Antibody replacements against a Coprothermobacter RNA-binding protein

A lone phenylalanine stood out on a strand of the target, an RNA-binding protein from Coprothermobacter, in a site rich in lysines and arginines with a short acidic stretch to one side.

Target sequence: MCRSNTDSITRNISVGDVVKSVSGRTKGRFFVVVAENDRYVFLSDGENWPIGKSKKKNRKHVEGVGLKVERISDEEIRRFLRDLSRGGND

Starting antibody Fv: VH: QVQLKESGPGLVAPSQSLSITCTVSGFSDTDLLDNWIRQPPGKGLEWLGMILSNGRAFYNSALKSRLSITKDNSKSQVFLKMNSLQTDDTARYYCAREVSLPGDRLAFEYWGQGTLVTVSA VL: DIQMTQTTSSLSASLGDRVTISCRASHDIDGALNWYQQKPDGTLKLLIYYASSLHSGVPSRFSGSGSGTDYSLTISNLEQEDVATYFCQQNDQSASTFGGGTKLEIK

Backbone model:
Amino acid sequence: MCRSNTDSITRNISVGDVVKSVSGRTKGRFFVVVAENDRYVFLSDGENWPIGKSKKKNRKHVEGVGLKVERISDEEIRRFLRDLSRGGND
Amino acid sequence: QVQLKESGPGLVAPSQSLSITCTVSGFSDTDLLDNWIRQPPGKGLEWLGMILSNGRAFYNSALKSRLSITKDNSKSQVFLKMNSLQTDDTARYYCAREVSLPGDRLAFEYWGQGTLVTVSA
Amino acid sequence: DIQMTQTTSSLSASLGDRVTISCRASHDIDGALNWYQQKPDGTLKLLIYYASSLHSGVPSRFSGSGSGTDYSLTISNLEQEDVATYFCQQNDQSASTFGGGTKLEIK
């Protein structure tokens, strides 16, 4: 079948991208990709999963949201994701 | 069948460096995650670090300043280097391959038999 | 780091017994808990992944349960081949950690 735009966006997920978890207890939460390969993504929220202790997920369990964090540090990730959640919930 | 085998020096003097090679044989999949674990005699398991197929590595924070994990995909080898050895670094060192199991759950499905490294004057 | 605690370091039981080994995480690990068996010769194998899923080829007398911070491994109808040390592992973070192990002996 034809490749969808969703497949192209998922395939292009790279370090710095903001993603949303689509599975498990973190479903609906935002993360920043801090490492990846063709199968897995390593996710940080800068607090429960800091950069050095990332959450490991198969890349098919996240989806990009079209945003990118320029500076990858736990502090910047926390700030960025907090602002994103408040903008959606406030 | 996937098999892992560690190859190391056996005996090393304090303050020197340790180098261990994990050779992976069987069906190759370059997207897997390879881990290093050690076990001091009579003690439990301590995770040392892991490496992605693209060479990005994660380390045990307590040991990070002394550890380096690298790989050579063309030879199906993963390398552990540890600097500034002390006698309490005496342990059996294991490599383990982390795979995706049903439900896309990650676990260390394949283990090498481990290689004993003794740090002694 | 997430600390994994197995309060029982050794356990002695009889053939045919049902034994339960406990594992507690310092933080909620969302079921990302694996169990490994280490035989006396040092060989390790996966028993249970994601708290309760039985790995292929593992006897059905092994089972896992728990959620949040509290998990357990149960061995029903204990057999001589079950003499081993059992480790839990959190795999919620890339910096994985293991419990201290529970050594099981048959009396």

Residues are numbered sequentially along each chain, not by an antibody scheme. All the structures were predicted, and every effect on binding was computed from them rather than measured.

In the starting model that phenylalanine, target F42, was surrounded by heavy L33, M50, L52 and F58 and by light S94. Heavy E98 and light N91 held target K56, while CDR-H1 lay along target N37, D38 and R39, and CDR-L1 faced target R25. This antibody was the first parent sequence, and each mutant was compared with the parent sequence of the time, the best design so far.

Mutant 1. Under heavy S53T and light D92N, the predicted interface became neither stronger nor weaker. Heavy position 53, in CDR-H2, only grazed target N37 with either residue. In CDR-L3, the asparagine kept the backbone hydrogen bond to target W49 but gave up the aspartate's other contacts with it and the salt bridge to target K55. Those contacts seemed dispensable here, and the parent sequence stayed as it was.

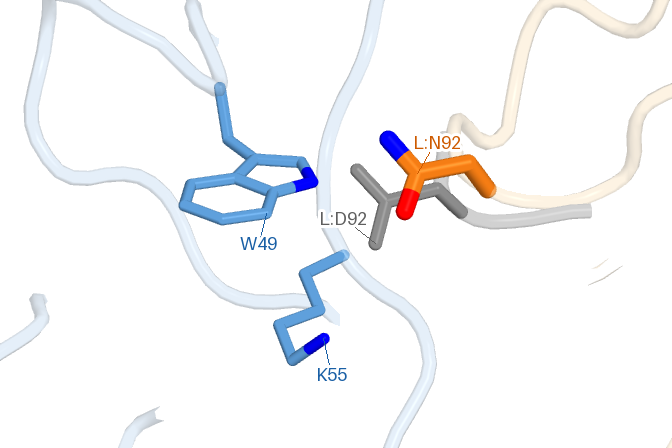
Light D92N, with the old side chain in gray, the new one in orange, and target W49 and K55 in blue. The close-ups each come from a single predicted structure, whose polar contacts are dashed; only those that persist from model to model count as bonds in the text.

Mutant 2. In the heavy E98P and light S94Y variant, predicted binding was far weaker than in the parent sequence. Heavy E98, in CDR-H3, had formed a salt bridge with target K56, while light S94, in CDR-L3, had touched target F42 and K56 and hydrogen-bonded to target S54. The mutant could not be placed reliably on the target. Lost charge, a loop distorted by proline and crowding by tyrosine were all plausible causes.

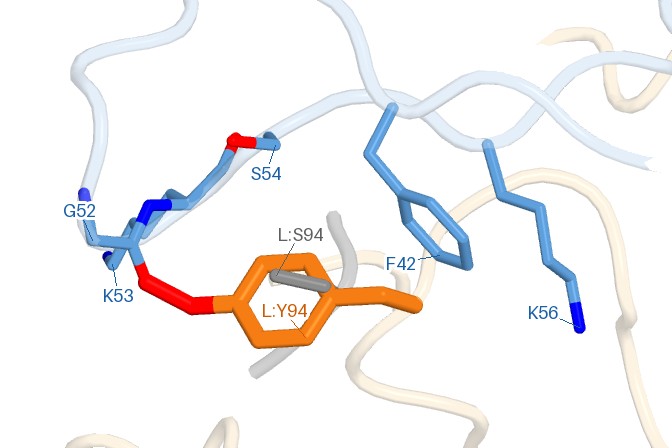
Light S94Y, shown with target F42, S54 and K56.

Mutant 3. Following heavy N54Y and heavy L106N, the modelled complex showed impaired binding. The CDR-H2 tyrosine kept the hydrogen bond to the target E36 backbone and added packing against target E36 and N37. In CDR-H3, leucine had rested against target Y40 and K56; asparagine gained a hydrogen bond to the former but left the latter. Losing that nonpolar cover may have outweighed new light-chain contacts, though neither replacement was tested alone.

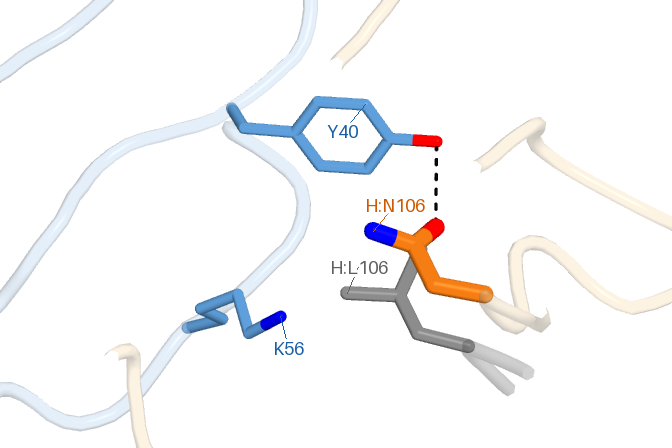
Heavy L106N beside target Y40 and K56.

Mutant 4. Under heavy L106M, the computed interface stayed about as strong, and the replacement was not kept. Methionine still lay against target Y40 but no longer against target K56. Evidently that lysine contact could be spared, at least when a sizeable nonpolar side chain remained on the tyrosine.

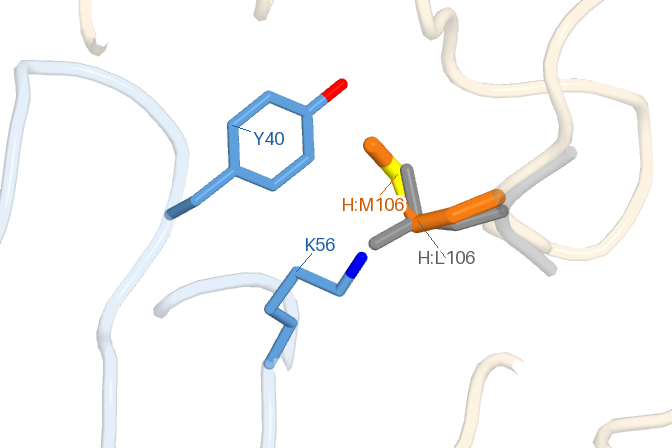
Heavy L106M beside target Y40 and K56.

Mutant 5. In the heavy D29W variant, the predicted hold on the target was about as strong as in the parent sequence. The CDR-H1 aspartate had formed a salt bridge with target R39, whereas tryptophan found no lasting partner. The bridge therefore appeared to contribute little, though aspartate stayed in the parent sequence.

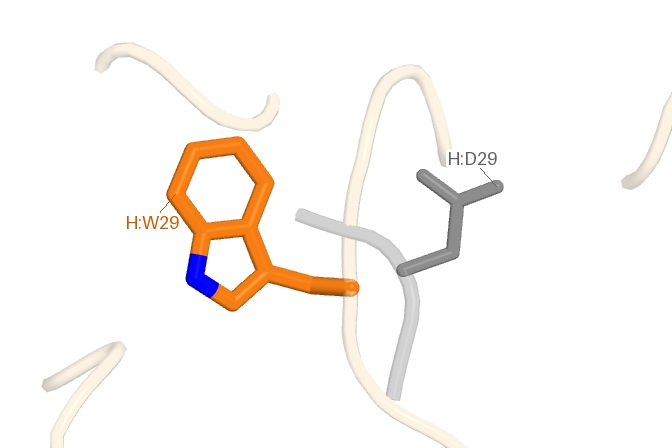
Heavy D29W, with the old binder laid onto the new pose and no target residue near enough to draw.

Mutant 6. Following heavy D29F and light S94G, the complex showed greatly impaired predicted binding. Phenylalanine, like tryptophan, lost the bridge to target R39 and made no steady contact. Glycine kept the main-chain hydrogen bond with target S54 but lost serine's other bond there and its packing against target F42 and K56. Since heavy position 29 had tolerated an aromatic, the glycine was the likelier cause, although it was not isolated.

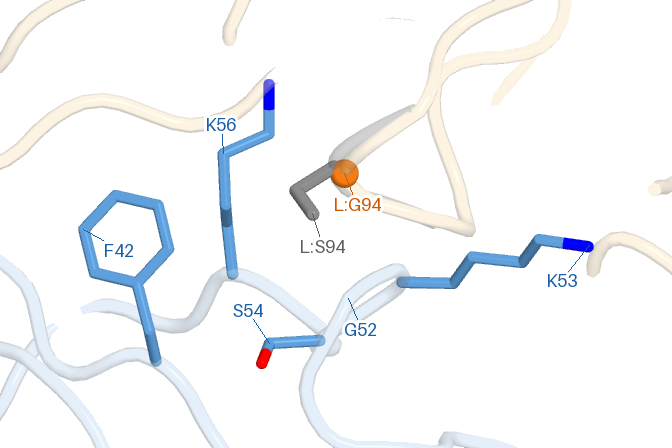
Light S94G, shown with target F42, S54 and K56.

Mutant 7. Under heavy D31N, the predicted interface became stronger. This CDR-H1 aspartate had sat close to the like charge of target D38. Asparagine kept the backbone hydrogen bond to target N37, packed along target N37, D38 and R39, and bonded to the backbones of the last two. Heavy T30 and S100 also gained hydrogen bonds, to target D38 and R39 respectively. The amide probably relieved repulsion while supplying a donor of nearly the same shape. This mutant became the parent sequence.

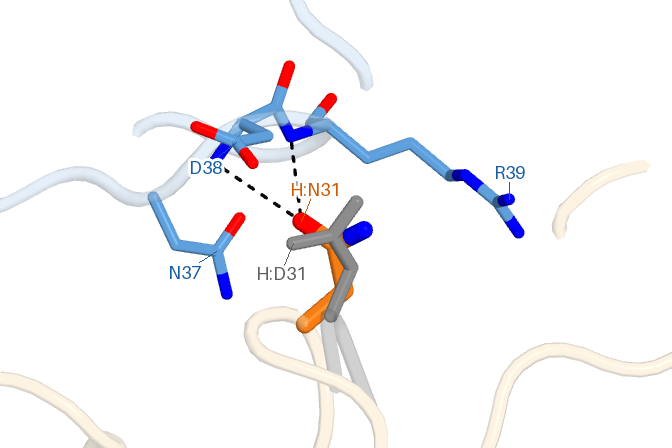
Heavy D31N alongside target N37, D38 and R39.

Mutant 8. In the heavy N31H variant, modelled binding was weaker than in the parent sequence. Histidine retained the backbone bond to target N37 and contact with target D38, but lost asparagine's remaining packing and its bonds to the target D38 and R39 backbones. Removing the negative charge was thus apparently only part of the story, and the small amide's fit seemed to matter too.

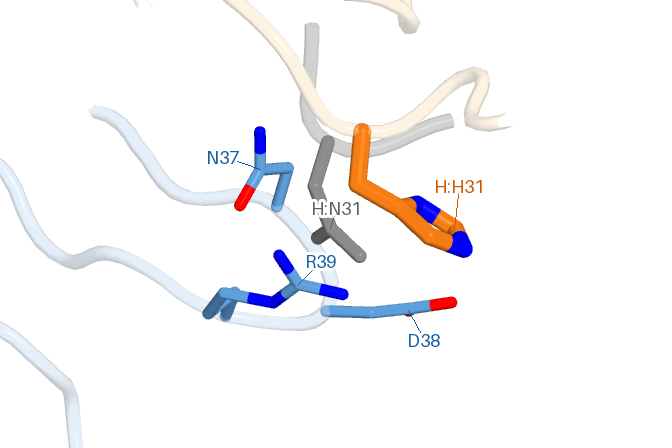
Heavy N31H alongside target N37, D38 and R39.

Mutant 9. Following heavy F58Y and light D28G, computed binding was severely impaired. The CDR-H2 ring still met target F42 and G52 but no longer target A35. In CDR-L1, glycine kept a backbone hydrogen bond to target R25 while losing the aspartate's packing and salt bridge there. A hydroxyl may have suited the nonpolar patch poorly, or glycine may have loosened its loop; the pair did not distinguish these.

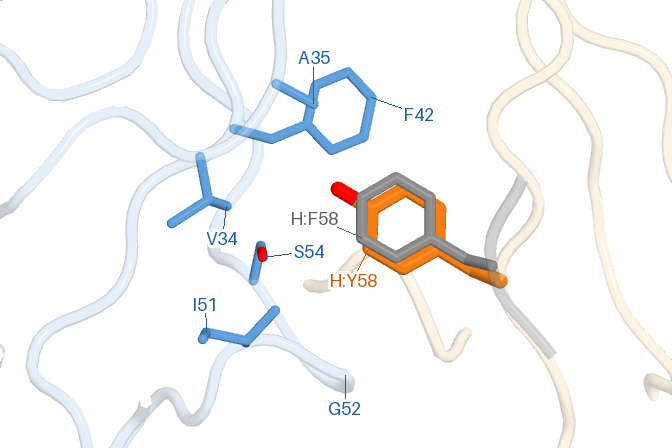
Heavy F58Y, shown with target V34, A35, F42 and G52.

Mutant 10. Under light S94V, the modelled interface grew stronger. In the current parent sequence, serine touched target F42 and hydrogen-bonded to the target G52 and S54 backbones. Valine gave up the hydroxyl's bonds, kept the main-chain bond with target S54, and packed against target F42, S54 and K56. A compact branched side chain presumably filled the space between ring and lysine better. The replacement was carried forward.

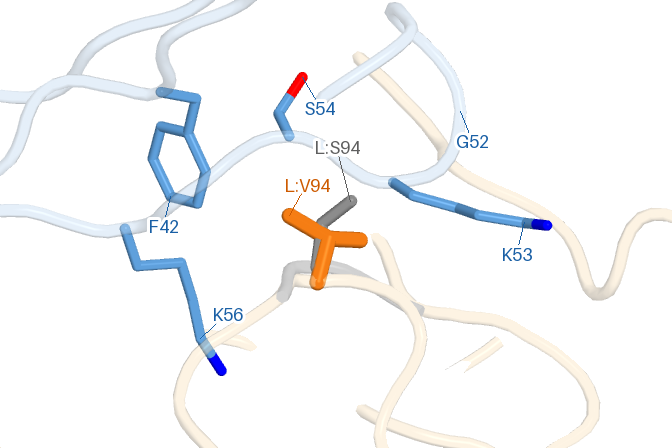
Light S94V, shown with target F42, S54 and K56.

Mutant 11. In the light D92E and light Q93S variant, predicted binding was stronger than in the parent sequence. Glutamate preserved the contacts that aspartate had by then, salt bridges to target R25 and K55 and a main-chain bond with target K56. Serine traded glutamine's contacts with target K53 for a backbone hydrogen bond to target K56, and light V94 now reached target K53. The loop may have settled better, but neither replacement could be credited alone. Both entered the parent sequence.

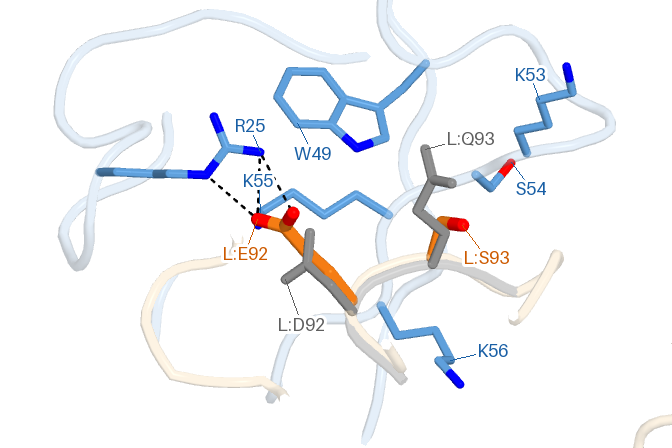
Light D92E and Q93S, shown with target R25, K53, K55 and K56.

Mutant 12. Following heavy R56K, the complex showed essentially unchanged predicted binding. The CDR-H2 arginine had lain against target A35 and hydrogen-bonded to the target V34 backbone. Lysine kept only the packing, which suggested that the hydrogen bond mattered little. Arginine was retained.

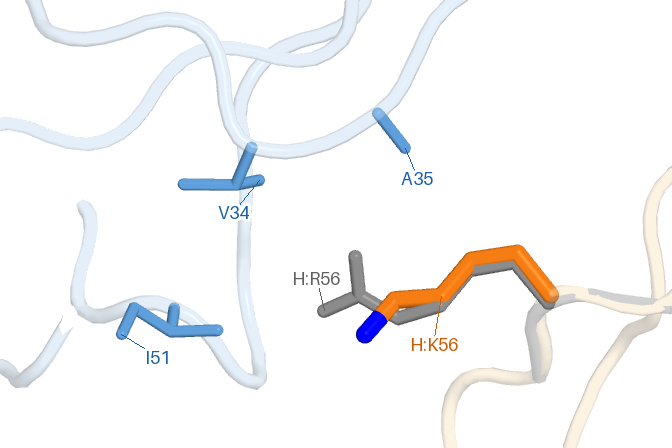
Heavy R56K near target V34, A35 and I51.

Mutant 13. Under heavy L106S and light A95P, the computed interface became much weaker. Serine touched target Y40 but lost leucine's contact with target K56. In CDR-L3, proline lost alanine's packing against target K53 and merely brushed target G52. Heavy N31 also lost its bonds to the target backbone, so the disturbance seemed to spread across the interface, although either replacement could have started it.

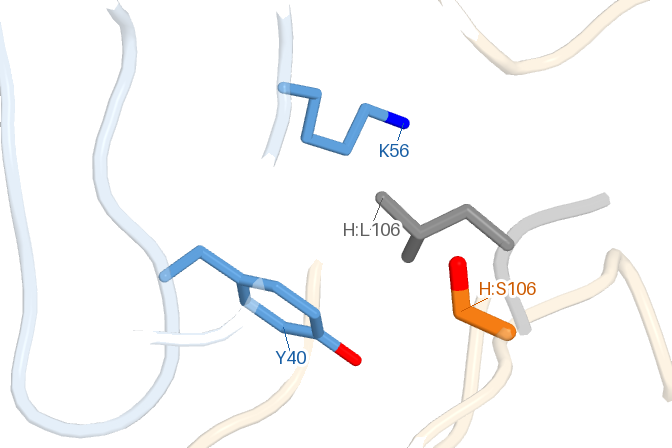
Heavy L106S beside target Y40 and K56.

Mutant 14. In the light D28S variant, modelled binding roughly matched that of the parent sequence, which was kept. Serine preserved the backbone hydrogen bond to target R25 without the aspartate's packing. An acid was apparently unnecessary here, although in this parent sequence light D28 had already ceased to form a salt bridge.

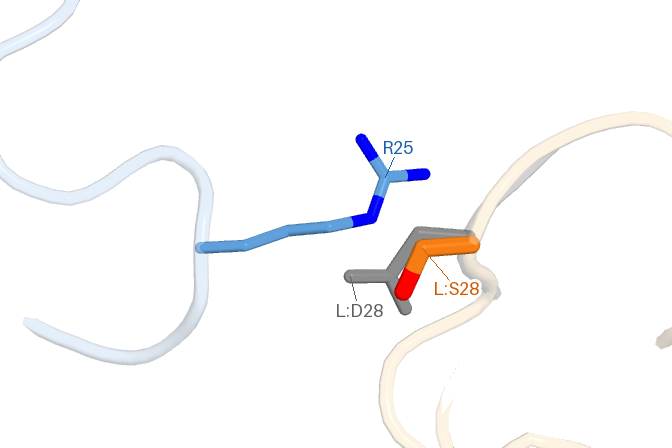
Light D28S next to target R25.

Mutant 15. Following heavy L52D, the predicted complex showed sharply impaired binding. The CDR-H2 leucine had packed against target F42, whereas aspartate made only glancing contact with target E36, N37 and F42. Heavy T30 and N31 also lost hydrogen bonds. The likely cost was twofold, with nonpolar cover taken from the ring and a negative charge brought near target E36.

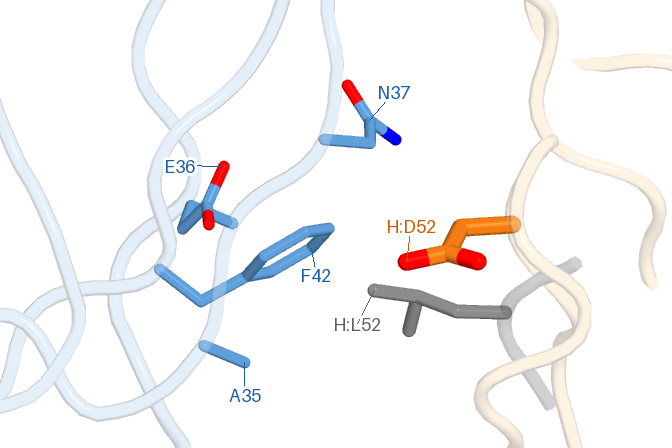
Heavy L52D, shown with target E36, N37 and F42.

Mutant 16. Under heavy F58T, the modelled interface became far weaker. The phenylalanine now lay across target V34 and A35, and threonine reached neither, touching only target G52. Heavy N31, heavy D104 and light V94 lost contacts too. The broad ring probably helped seat the antibody in a way that a small polar residue could not.

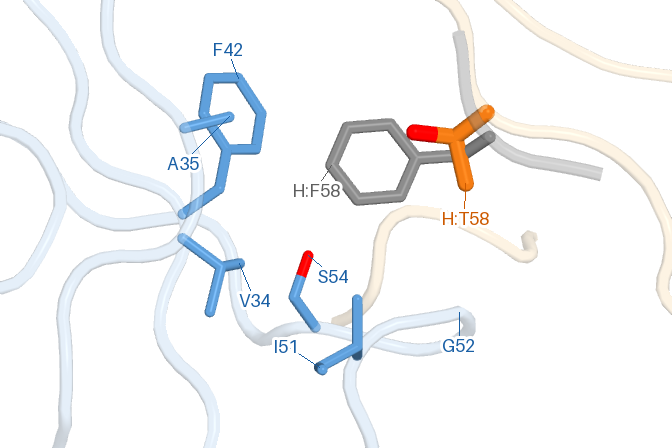
Heavy F58T, shown with target V34, A35, F42 and G52.

Mutant 17. In the light A95S variant, predicted binding was about as strong as in the parent sequence. Serine rested against target K53 just as alanine had, and its hydroxyl found no new partner on the target. The replacement was not adopted.

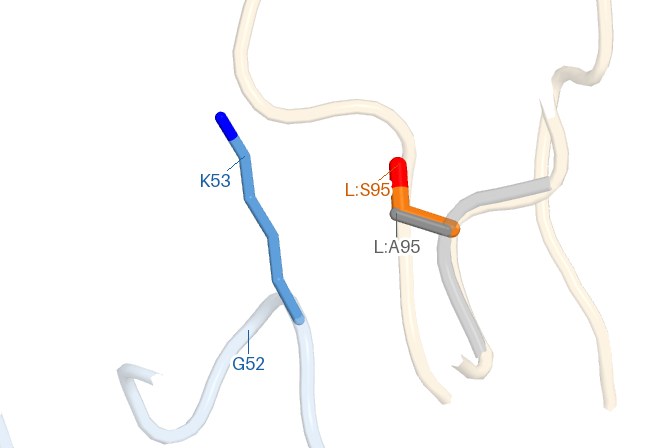
Light A95S next to target G52 and K53.

The best design overall was mutant 11, which carried heavy D31N with light D92E, Q93S and S94V. Its interface was modelled with confidence, and its predicted binding was far better than that of the starting antibody.

Final sequence: VH: QVQLKESGPGLVAPSQSLSITCTVSGFSDTNLLDNWIRQPPGKGLEWLGMILSNGRAFYNSALKSRLSITKDNSKSQVFLKMNSLQTDDTARYYCAREVSLPGDRLAFEYWGQGTLVTVSA VL: DIQMTQTTSSLSASLGDRVTISCRASHDIDGALNWYQQKPDGTLKLLIYYASSLHSGVPSRFSGSGSGTDYSLTISNLEQEDVATYFCQQNESVASTFGGGTKLEIK

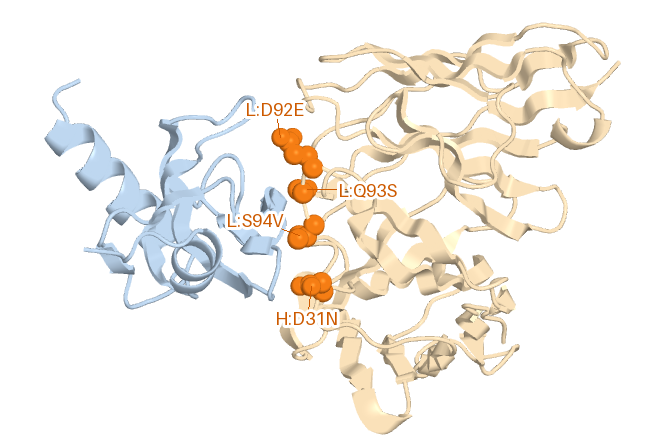
The whole final complex, with the target in pale blue, the binder in pale orange and the side chains that differ from the start as orange spheres.

The predictions favored a nonpolar center, with leucine at heavy 52 and valine at light 94 against target F42, and phenylalanine at heavy 58 over target V34 and A35. Beside target D38 they preferred asparagine at heavy 31, a small neutral side chain able to bond to the target backbone, over either aspartate or histidine. At heavy 106, leucine or methionine served against target Y40.

Around that center, the favored design met the target's basic residues with acids: heavy E98 at target K56, heavy D104 at target R39 and K60, and light E92, favored together with light S93, at target R25 and K55. The separate worth of these salt bridges was not established, and the acids at heavy 29 and light 28 could be replaced with little predicted effect.

The clearest things to avoid in the models were an acid at heavy 52 and a small polar residue at heavy 58. Glycine or tyrosine at light 94, small polar residues at heavy 106, proline at heavy 98 or light 95, tyrosine at heavy 54 or 58, and glycine at light 28 also deserved caution, though each was seen only alongside another replacement.